# Finding a Nanobody's Grip on an OmpR/PhoB-Type Domain

The target is an OmpR/PhoB-type domain-containing protein from an Erysipelotrichaceae bacterium, a member of a family best known for binding DNA in bacterial signalling. The binder is a nanobody, a single antibody domain that usually holds its target with three loops, CDR1 to CDR3. Everything here, structures and binding outcomes alike, is computed; nothing has been measured.

Target sequence: MEINMKLHLNKETRTVTSNGKSSRLTPIEYDILSYLMKHEDEVKSPEEIYQNVWKDDPFDCHLVISVHMRHIREKIEINPSRPQLIRVLRGKGYRFRESE

Starting nanobody: QVQLQESGGGLVQAGGSLRLSCAASGSLSSIYVNGWYRQAPGKEREFVAGITPSGFPFYADSVKGRFTISRDNAKNTVYLQMNSLKPEDTAVYYCAVIQRTGGGEDYYYGDLKFYWGQGTQVTVSS

Residues are numbered sequentially along each chain shown, not by an antibody scheme.

In the starting model, the nanobody sits over a target helix whose exposed face includes Leu63, Val64 and Val67. Binder residues Ile31 and Val33 (CDR1), Pro53, Phe56 and Phe58 (CDR2) and Ile98 (CDR3) cover this greasy patch. At one edge, CDR2 residues Thr52 and Ser54 hydrogen-bond to target Asp60. At the other, CDR3 reaches out: Asp106 forms a salt bridge with target Arg90, and Tyr108 nestles among Pro46, Val88, Arg90, Gly93 and Tyr94.

Each mutant below is compared with the current lead, which at first is this starting design.

## 1. Pro53Tyr and Phe58Leu

Both changes fall in CDR2. Pro53 rests on target Leu63, while Phe58 covers Val64 and Val67. Does Pro53Tyr with Phe58Leu favour binding or disfavour it?

Prediction: Disfavours it, by a large margin, so the current lead stays. The model finds no reliable placement for this mutant, leaving no new contacts to read. Leucine is greasy but smaller than phenylalanine, so lost coverage may contribute; the pair cannot say which change matters more.

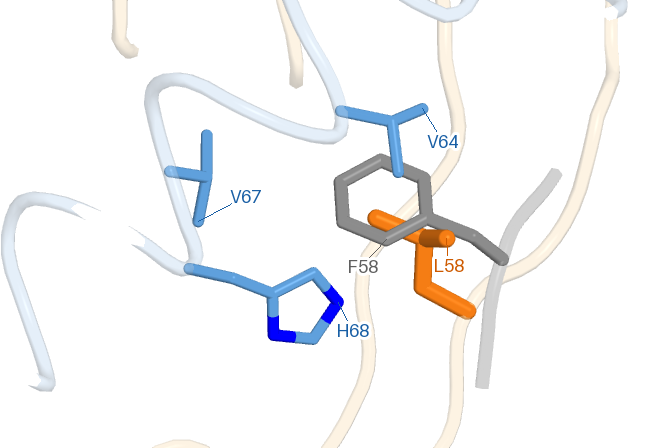
Phe58Leu in close-up, with the old side chain gray, the new one orange and target residues Val64, Val67 and His68 blue. In every panel, a dashed line is a polar contact in that particular model; the description keeps to bonds found in a majority of the models.

## 2. Tyr108Trp

Tyr108, in CDR3, sits against target residues Pro46, Val88, Arg90, Gly93 and Tyr94. Had Tyr108Trp been chosen, would the binder have held onto the target more firmly?

Prediction: No, about as firmly as before, and the lead is unchanged. Trp108 makes only light contact with His62, Leu63, Ser66 and Tyr94. On contacts alone one might expect a loss, so they do not explain this result.

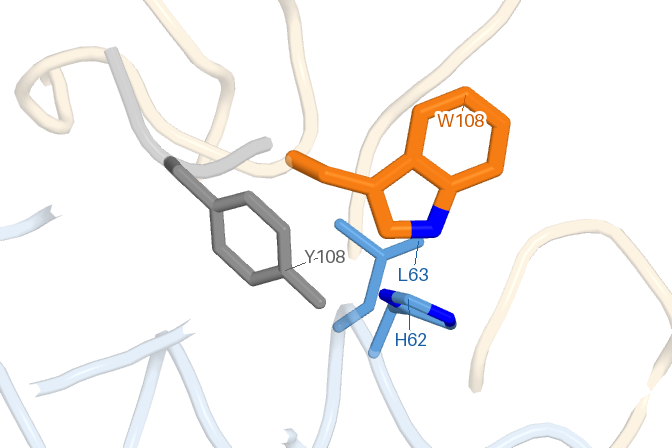
Tyr108Trp, with the old binder laid onto the new pose and target residues His62 and Leu63 drawn.

## 3. Phe56Val and Tyr59Glu

These are two more CDR2 positions. Phe56 lies on target Val64; Tyr59 just grazes Ile28. How does Phe56Val with Tyr59Glu look for binding?

Prediction: Unremarkable, with binding expected to be unchanged and the lead kept. The binder shifts: Val56 now leans on Phe59, and Glu59 has no lasting partner. Leu112 gains Ser66, while Phe47 loses His68 and Tyr108 loses Val88. These gains and losses may roughly cancel.

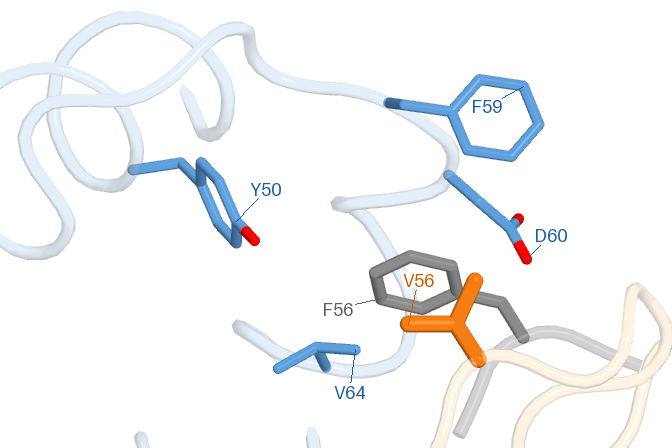
Phe56Val, with target residues Tyr50, Phe59, Asp60 and Val64 drawn.

## 4. Thr52His

Thr52, in CDR2, both hydrogen-bonds to target Asp60 and rests against it. Would you expect Thr52His to help this binder engage the target?

Prediction: No, it should hinder engagement, and the lead stands. The modelled mutant has no dependable pose, so the fate of the Asp60 contact is unclear. Histidine is bulkier than threonine, and crowding is a plausible cause.

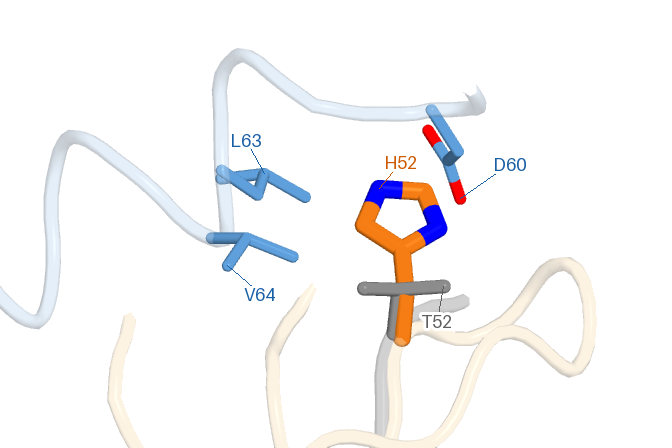
Thr52His, laid onto the earlier design's pose, with target residues Asp60, Leu63 and Val64 drawn.

## 5. Tyr107Leu and Tyr109Trp

Both residues belong to CDR3. Tyr107 hydrogen-bonds to target His62 and lies against it, whereas Tyr109 has only a slight touch on Val88. Is this binder improved by Tyr107Leu with Tyr109Trp?

Prediction: It appears not; binding is expected to worsen, and the lead remains. No trustworthy pose emerges. Leucine cannot make a side-chain hydrogen bond as tyrosine can, which may hurt at 107, but the two effects are not separated.

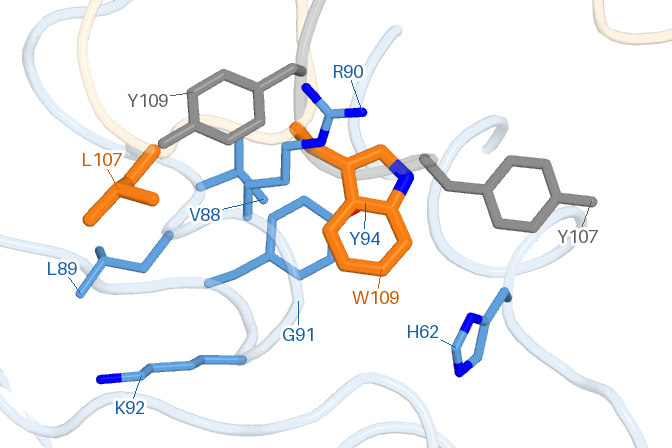
Tyr109Trp and Tyr107Leu, with target residues His62, Val88, Leu89, Arg90, Gly91, Lys92 and Tyr94 drawn.

## 6. Tyr109Thr

Here CDR3 residue Tyr109 is changed alone. In the lead it has that same slight touch on target Val88. Does Tyr109Thr favour binding or disfavour it?

Prediction: Neither, it seems, and the lead is retained. Thr109 keeps the faint contact with Val88, though Ile31 in CDR1 lets go of Leu63. A side chain that contributes little in this pose probably has little to lose.

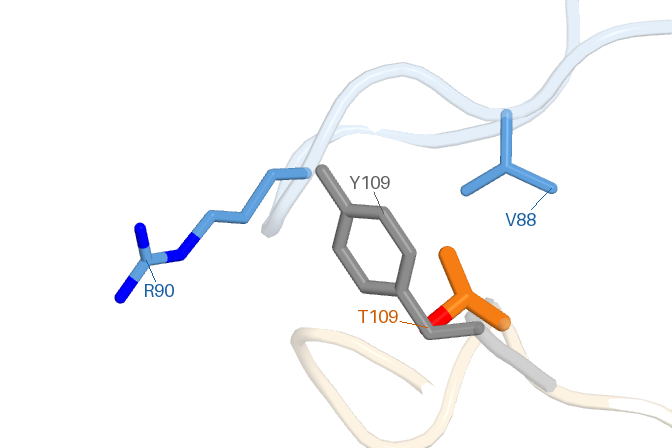
Tyr109Thr, with target residues Val88 and Arg90 drawn.

## 7. Ser54Thr

Ser54, in CDR2, hydrogen-bonds to target Asp60. Threonine keeps the hydroxyl and adds a methyl group. Had Ser54Thr been chosen, would the binder have held on more firmly?

Prediction: No, about as firmly as before; the lead does not change. Thr54 keeps the hydrogen bond and also rests on Asp60, while Glu105 in CDR3 settles against Arg90. These additions do not translate into a predicted gain, perhaps because the chemistry at 54 is so similar.

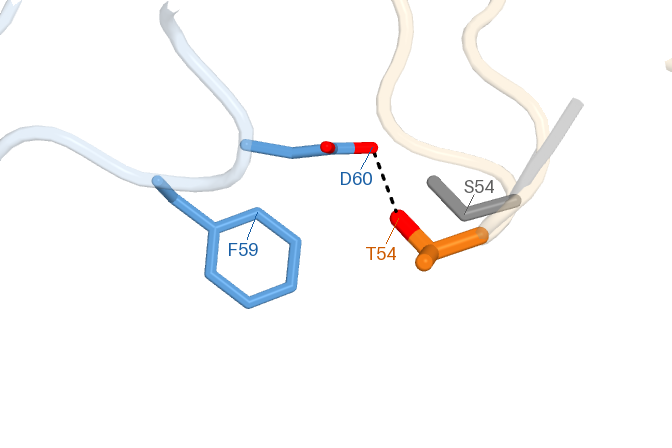
Ser54Thr, with target residues Phe59 and Asp60 drawn.

## 8. Phe58Arg

Phe58 covers target Val64 and Val67 from CDR2. This mutant puts a long, positively charged side chain there. How does Phe58Arg look for binding?

Prediction: Poor; binding is expected to deteriorate greatly, and the lead holds. The model cannot place the mutant with confidence. The likely reason is that a charged group is a bad match for a greasy patch.

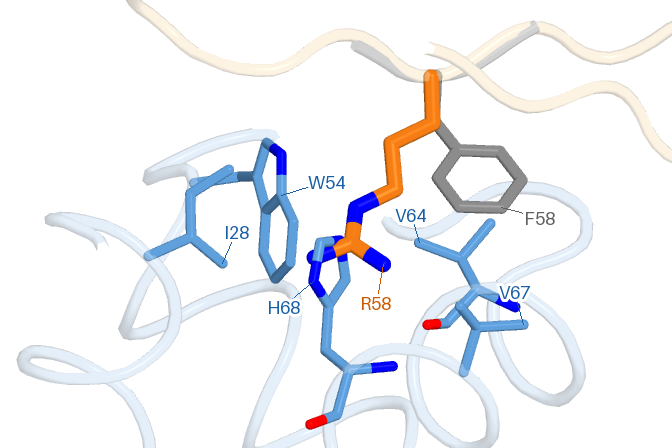
Phe58Arg, laid onto the earlier design's pose, with target residues Ile28, Trp54, Val64, Val67 and His68 drawn.

## 9. Thr52Ser and Tyr108His

Thr52 in CDR2 holds target Asp60 by a hydrogen bond and close contact. Tyr108 in CDR3 sits among Pro46, Val88, Arg90, Gly93 and Tyr94. Would you expect Thr52Ser with Tyr108His to help this binder engage the target?

Prediction: No, it should hinder engagement, so the lead stays. In a shifted pose, Ser52 leaves Asp60 for a glancing touch on Val64, and His108 finds no stable partner. Phe47, Pro53 and Phe56 lose contacts with His68, Leu63 and Val64, while Asp106 gains packing on Arg90 and Leu112 on Ser66. The broad loss of contact fits the outcome, but neither change can be singled out.

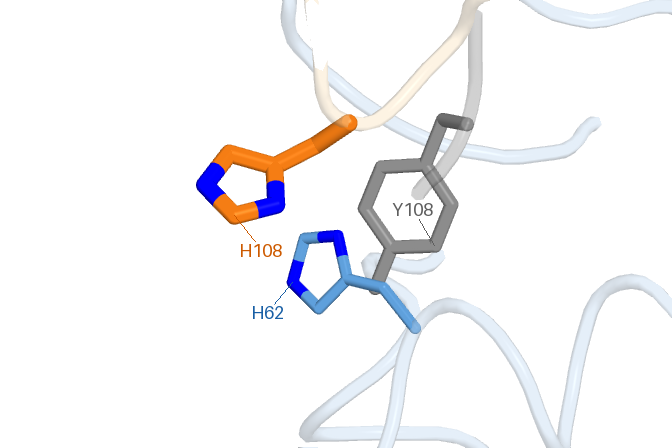
Tyr108His, with the old binder laid onto the new pose and target residue His62 drawn.

## 10. Tyr109Arg

Tyr109 of CDR3 still has only its light touch on target Val88, close to the positively charged Arg90. Is this binder improved by Tyr109Arg?

Prediction: It appears not; binding is expected to worsen, and the lead is kept. No firm pose is available. Adding positive charge near Arg90 may cause repulsion, which would fit with uncharged threonine being tolerated here.

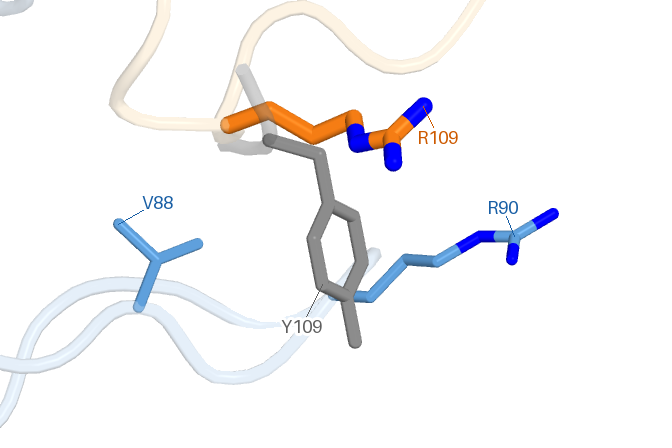
Tyr109Arg, with target residues Val88 and Arg90 drawn.

## 11. Asp106Pro and Tyr108Thr

In CDR3, Asp106 forms a salt bridge with target Arg90, and Tyr108 touches Pro46, Val88, Arg90, Gly93 and Tyr94. Does Asp106Pro with Tyr108Thr favour binding or disfavour it?

Prediction: Disfavours it, and the lead survives. The pose is too uncertain to interpret. Proline has no charge with which to pair with Arg90, a probable cost, though the smaller Thr108 may share the blame.

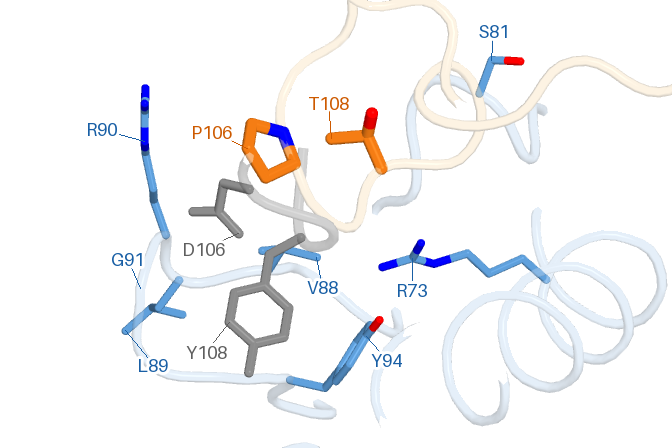
Tyr108Thr and Asp106Pro, laid onto the earlier design's pose, with target residues Arg73, Ser81, Val88, Leu89, Arg90, Gly91 and Tyr94 drawn.

## 12. Ser54Arg and Phe56Thr

Both changes are in CDR2. Ser54 hydrogen-bonds to target Asp60, and Phe56 lies on Val64. Had Ser54Arg with Phe56Thr been chosen, would the binder have held onto the target more firmly?

Prediction: Yes, more firmly, and this mutant becomes the current lead. Arg54 rests against Asp60, and Thr56 both touches it and hydrogen-bonds to it. The pose shifts, with Leu112 gaining Ser66 but losing Arg70, and Ile31 losing Leu63. Positive and polar groups plausibly suit the negative Asp60, though the pair's shares remain unknown.

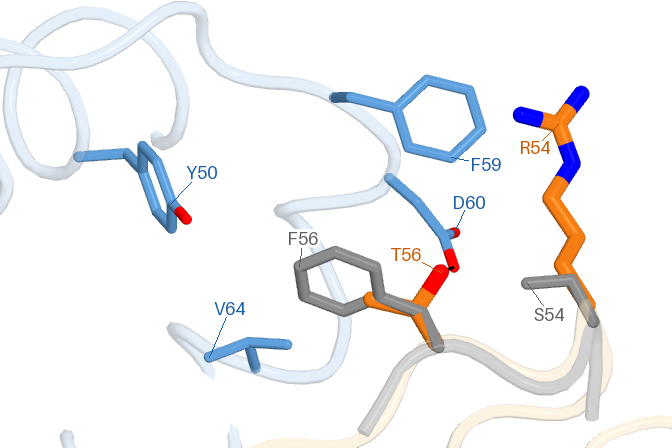
Phe56Thr and Ser54Arg, with target residues Tyr50, Phe59, Asp60 and Val64 drawn.

## 13. Val33Asp

Both CDR2 changes are now carried forward. In CDR1, Val33 rests on target Leu63 and Val67. How does Val33Asp look for binding?

Prediction: Poor; binding is expected to fall sharply, and the lead stays. The mutant yields no convincing pose. Burying a negative charge against two greasy side chains is a likely penalty.

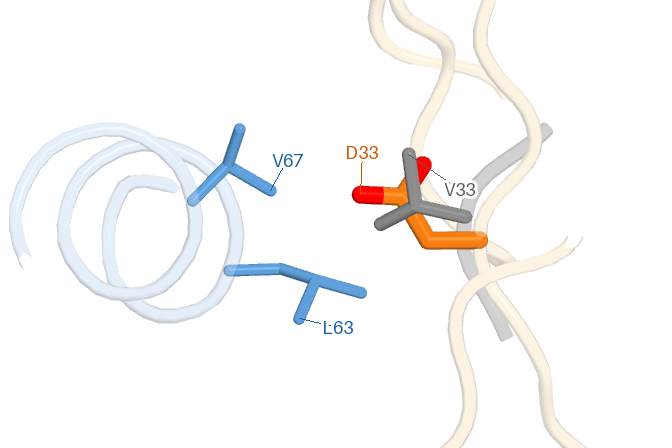
Val33Asp, with target residues Leu63 and Val67 drawn.

## 14. Phe58Tyr

Phe58 in CDR2 still covers target Val64 and Val67. Tyrosine keeps the aromatic ring and adds a hydroxyl. Would you expect Phe58Tyr to help this binder engage the target?

Prediction: No, it should hinder engagement severely, and the lead is unchanged. Tyr58 stays on Val64 but trades Val67 for His68. The added polarity may suit this greasy spot poorly, though the contacts alone do not account for so large a drop.

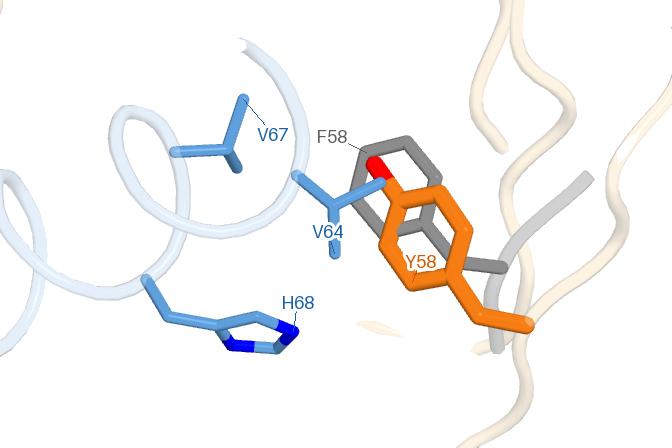
Phe58Tyr, with target residues Val64, Val67 and His68 drawn.

## 15. Arg100Phe

Arg100, in CDR3, has only passing contact with target Leu63 and Ser66. Is this binder improved by Arg100Phe?

Prediction: It appears so, by a large margin, and this mutant becomes the current lead. Phe100 lies firmly on Leu63 and Ser66, probably because a greasy ring suits Leu63 better than a charge does. The pose also shifts: the side chains of Asp61 and Asp106 hydrogen-bond to the backbone of Ile28 and Gly91, and Tyr107 moves onto Leu63. Tyr108 loses Arg90, and Leu112 loses Ser66.

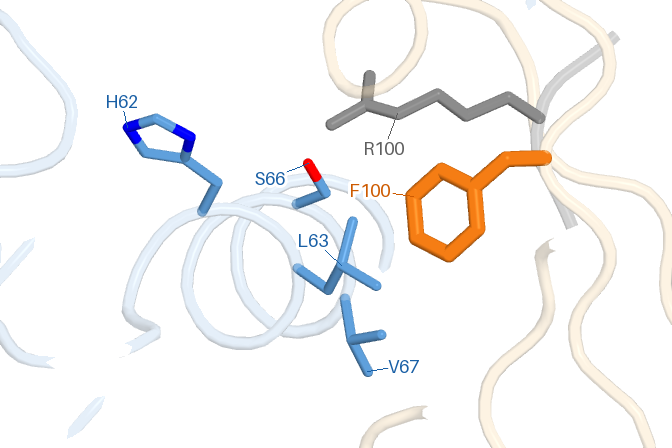
Arg100Phe, with target residues His62, Leu63, Ser66 and Val67 drawn.

## 16. Tyr107Lys

In the new lead, CDR3 residue Tyr107 rests on target Leu63. Does Tyr107Lys favour binding or disfavour it?

Prediction: Disfavours it, strongly, so the lead remains. No pose can be relied on. Lysine swaps an aromatic ring for a flexible, charged chain, likely a poor partner for Leu63.

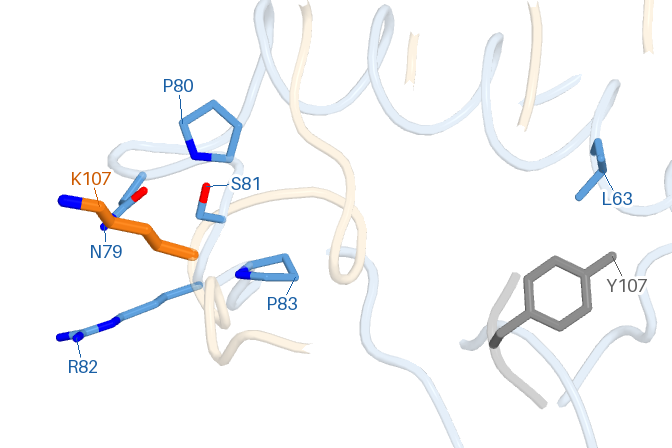
Tyr107Lys, laid onto the earlier design's pose, with target residues Leu63, Asn79, Pro80, Ser81, Arg82 and Pro83 drawn.

## 17. Tyr59Gln and Phe100Lys

Tyr59 in CDR2 brushes target Ile28, while Phe100 in CDR3 covers Leu63 and Ser66. Had Tyr59Gln with Phe100Lys been chosen, would the binder have held on more firmly?

Prediction: No, less firmly, and the lead is kept. Gln59 retains its faint touch on Ile28, but Lys100 finds no steady contact. The hydrogen bonds from Asp61 and Asp106 to the target's backbone also disappear. Losing the greasy ring at 100 is a plausible contributor, though the changes came together.

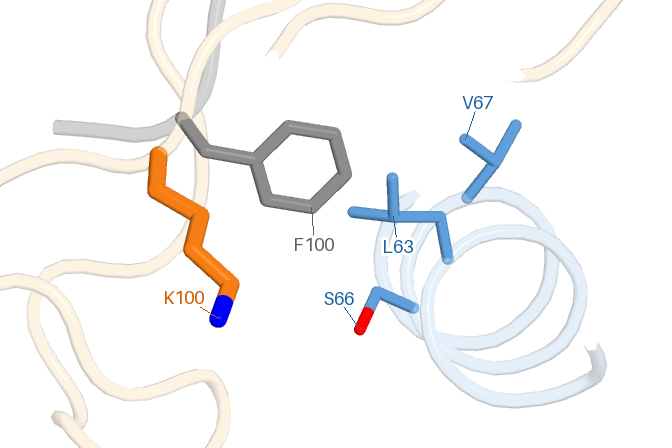
Phe100Lys, with target residues Leu63, Ser66 and Val67 drawn.

## The final design

The overall best is the mutant from trial 15, which carries Ser54Arg, Phe56Thr and Arg100Phe. It is predicted to bind far better than the starting design, and its interface is modelled with confidence.

Final nanobody: QVQLQESGGGLVQAGGSLRLSCAASGSLSSIYVNGWYRQAPGKEREFVAGITPRGTPFYADSVKGRFTISRDNAKNTVYLQMNSLKPEDTAVYYCAVIQFTGGGEDYYYGDLKFYWGQGTQVTVSS

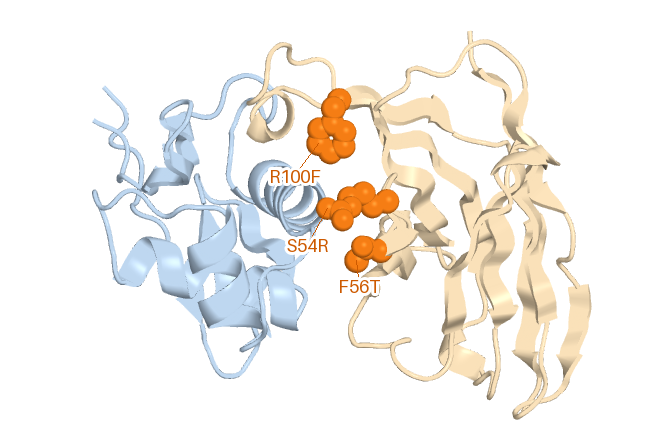
The whole final complex, with the target pale blue, the binder pale orange and the side chains that differ from the start as orange spheres.

## What this target wants from a binder

The predictions favour a greasy centre. Against target Leu63, Val64 and Val67, binder positions 33, 58 and 100 call for uncharged, hydrophobic side chains. Position 58 is the strictest: phenylalanine outranks arginine and even tyrosine, and leucine fares badly in a paired mutant. Phenylalanine at 100 gives the clearest single gain. Tyrosine is the best choice tried at 107, where lysine is heavily penalised.

Around target Asp60, polar or positive groups look best. Keep Thr52; histidine ranks worse, as does serine when paired with a change at 108. Arg54 and Thr56 are favoured together, but their separate worth is untested.

Near target Arg90, the salt bridge from Asp106 seems worth keeping, though its only replacement came with a second change. In the final pose, Tyr109 takes over the pocket of Pro46, Val88, Arg90, Gly93 and Tyr94 that Tyr108 first filled. The tolerance for threonine at 109 and tryptophan at 108 was seen in the earlier pose, so it may no longer hold.

Above all, avoid placing charge on the greasy patch, and be wary of adding positive charge beside Arg90.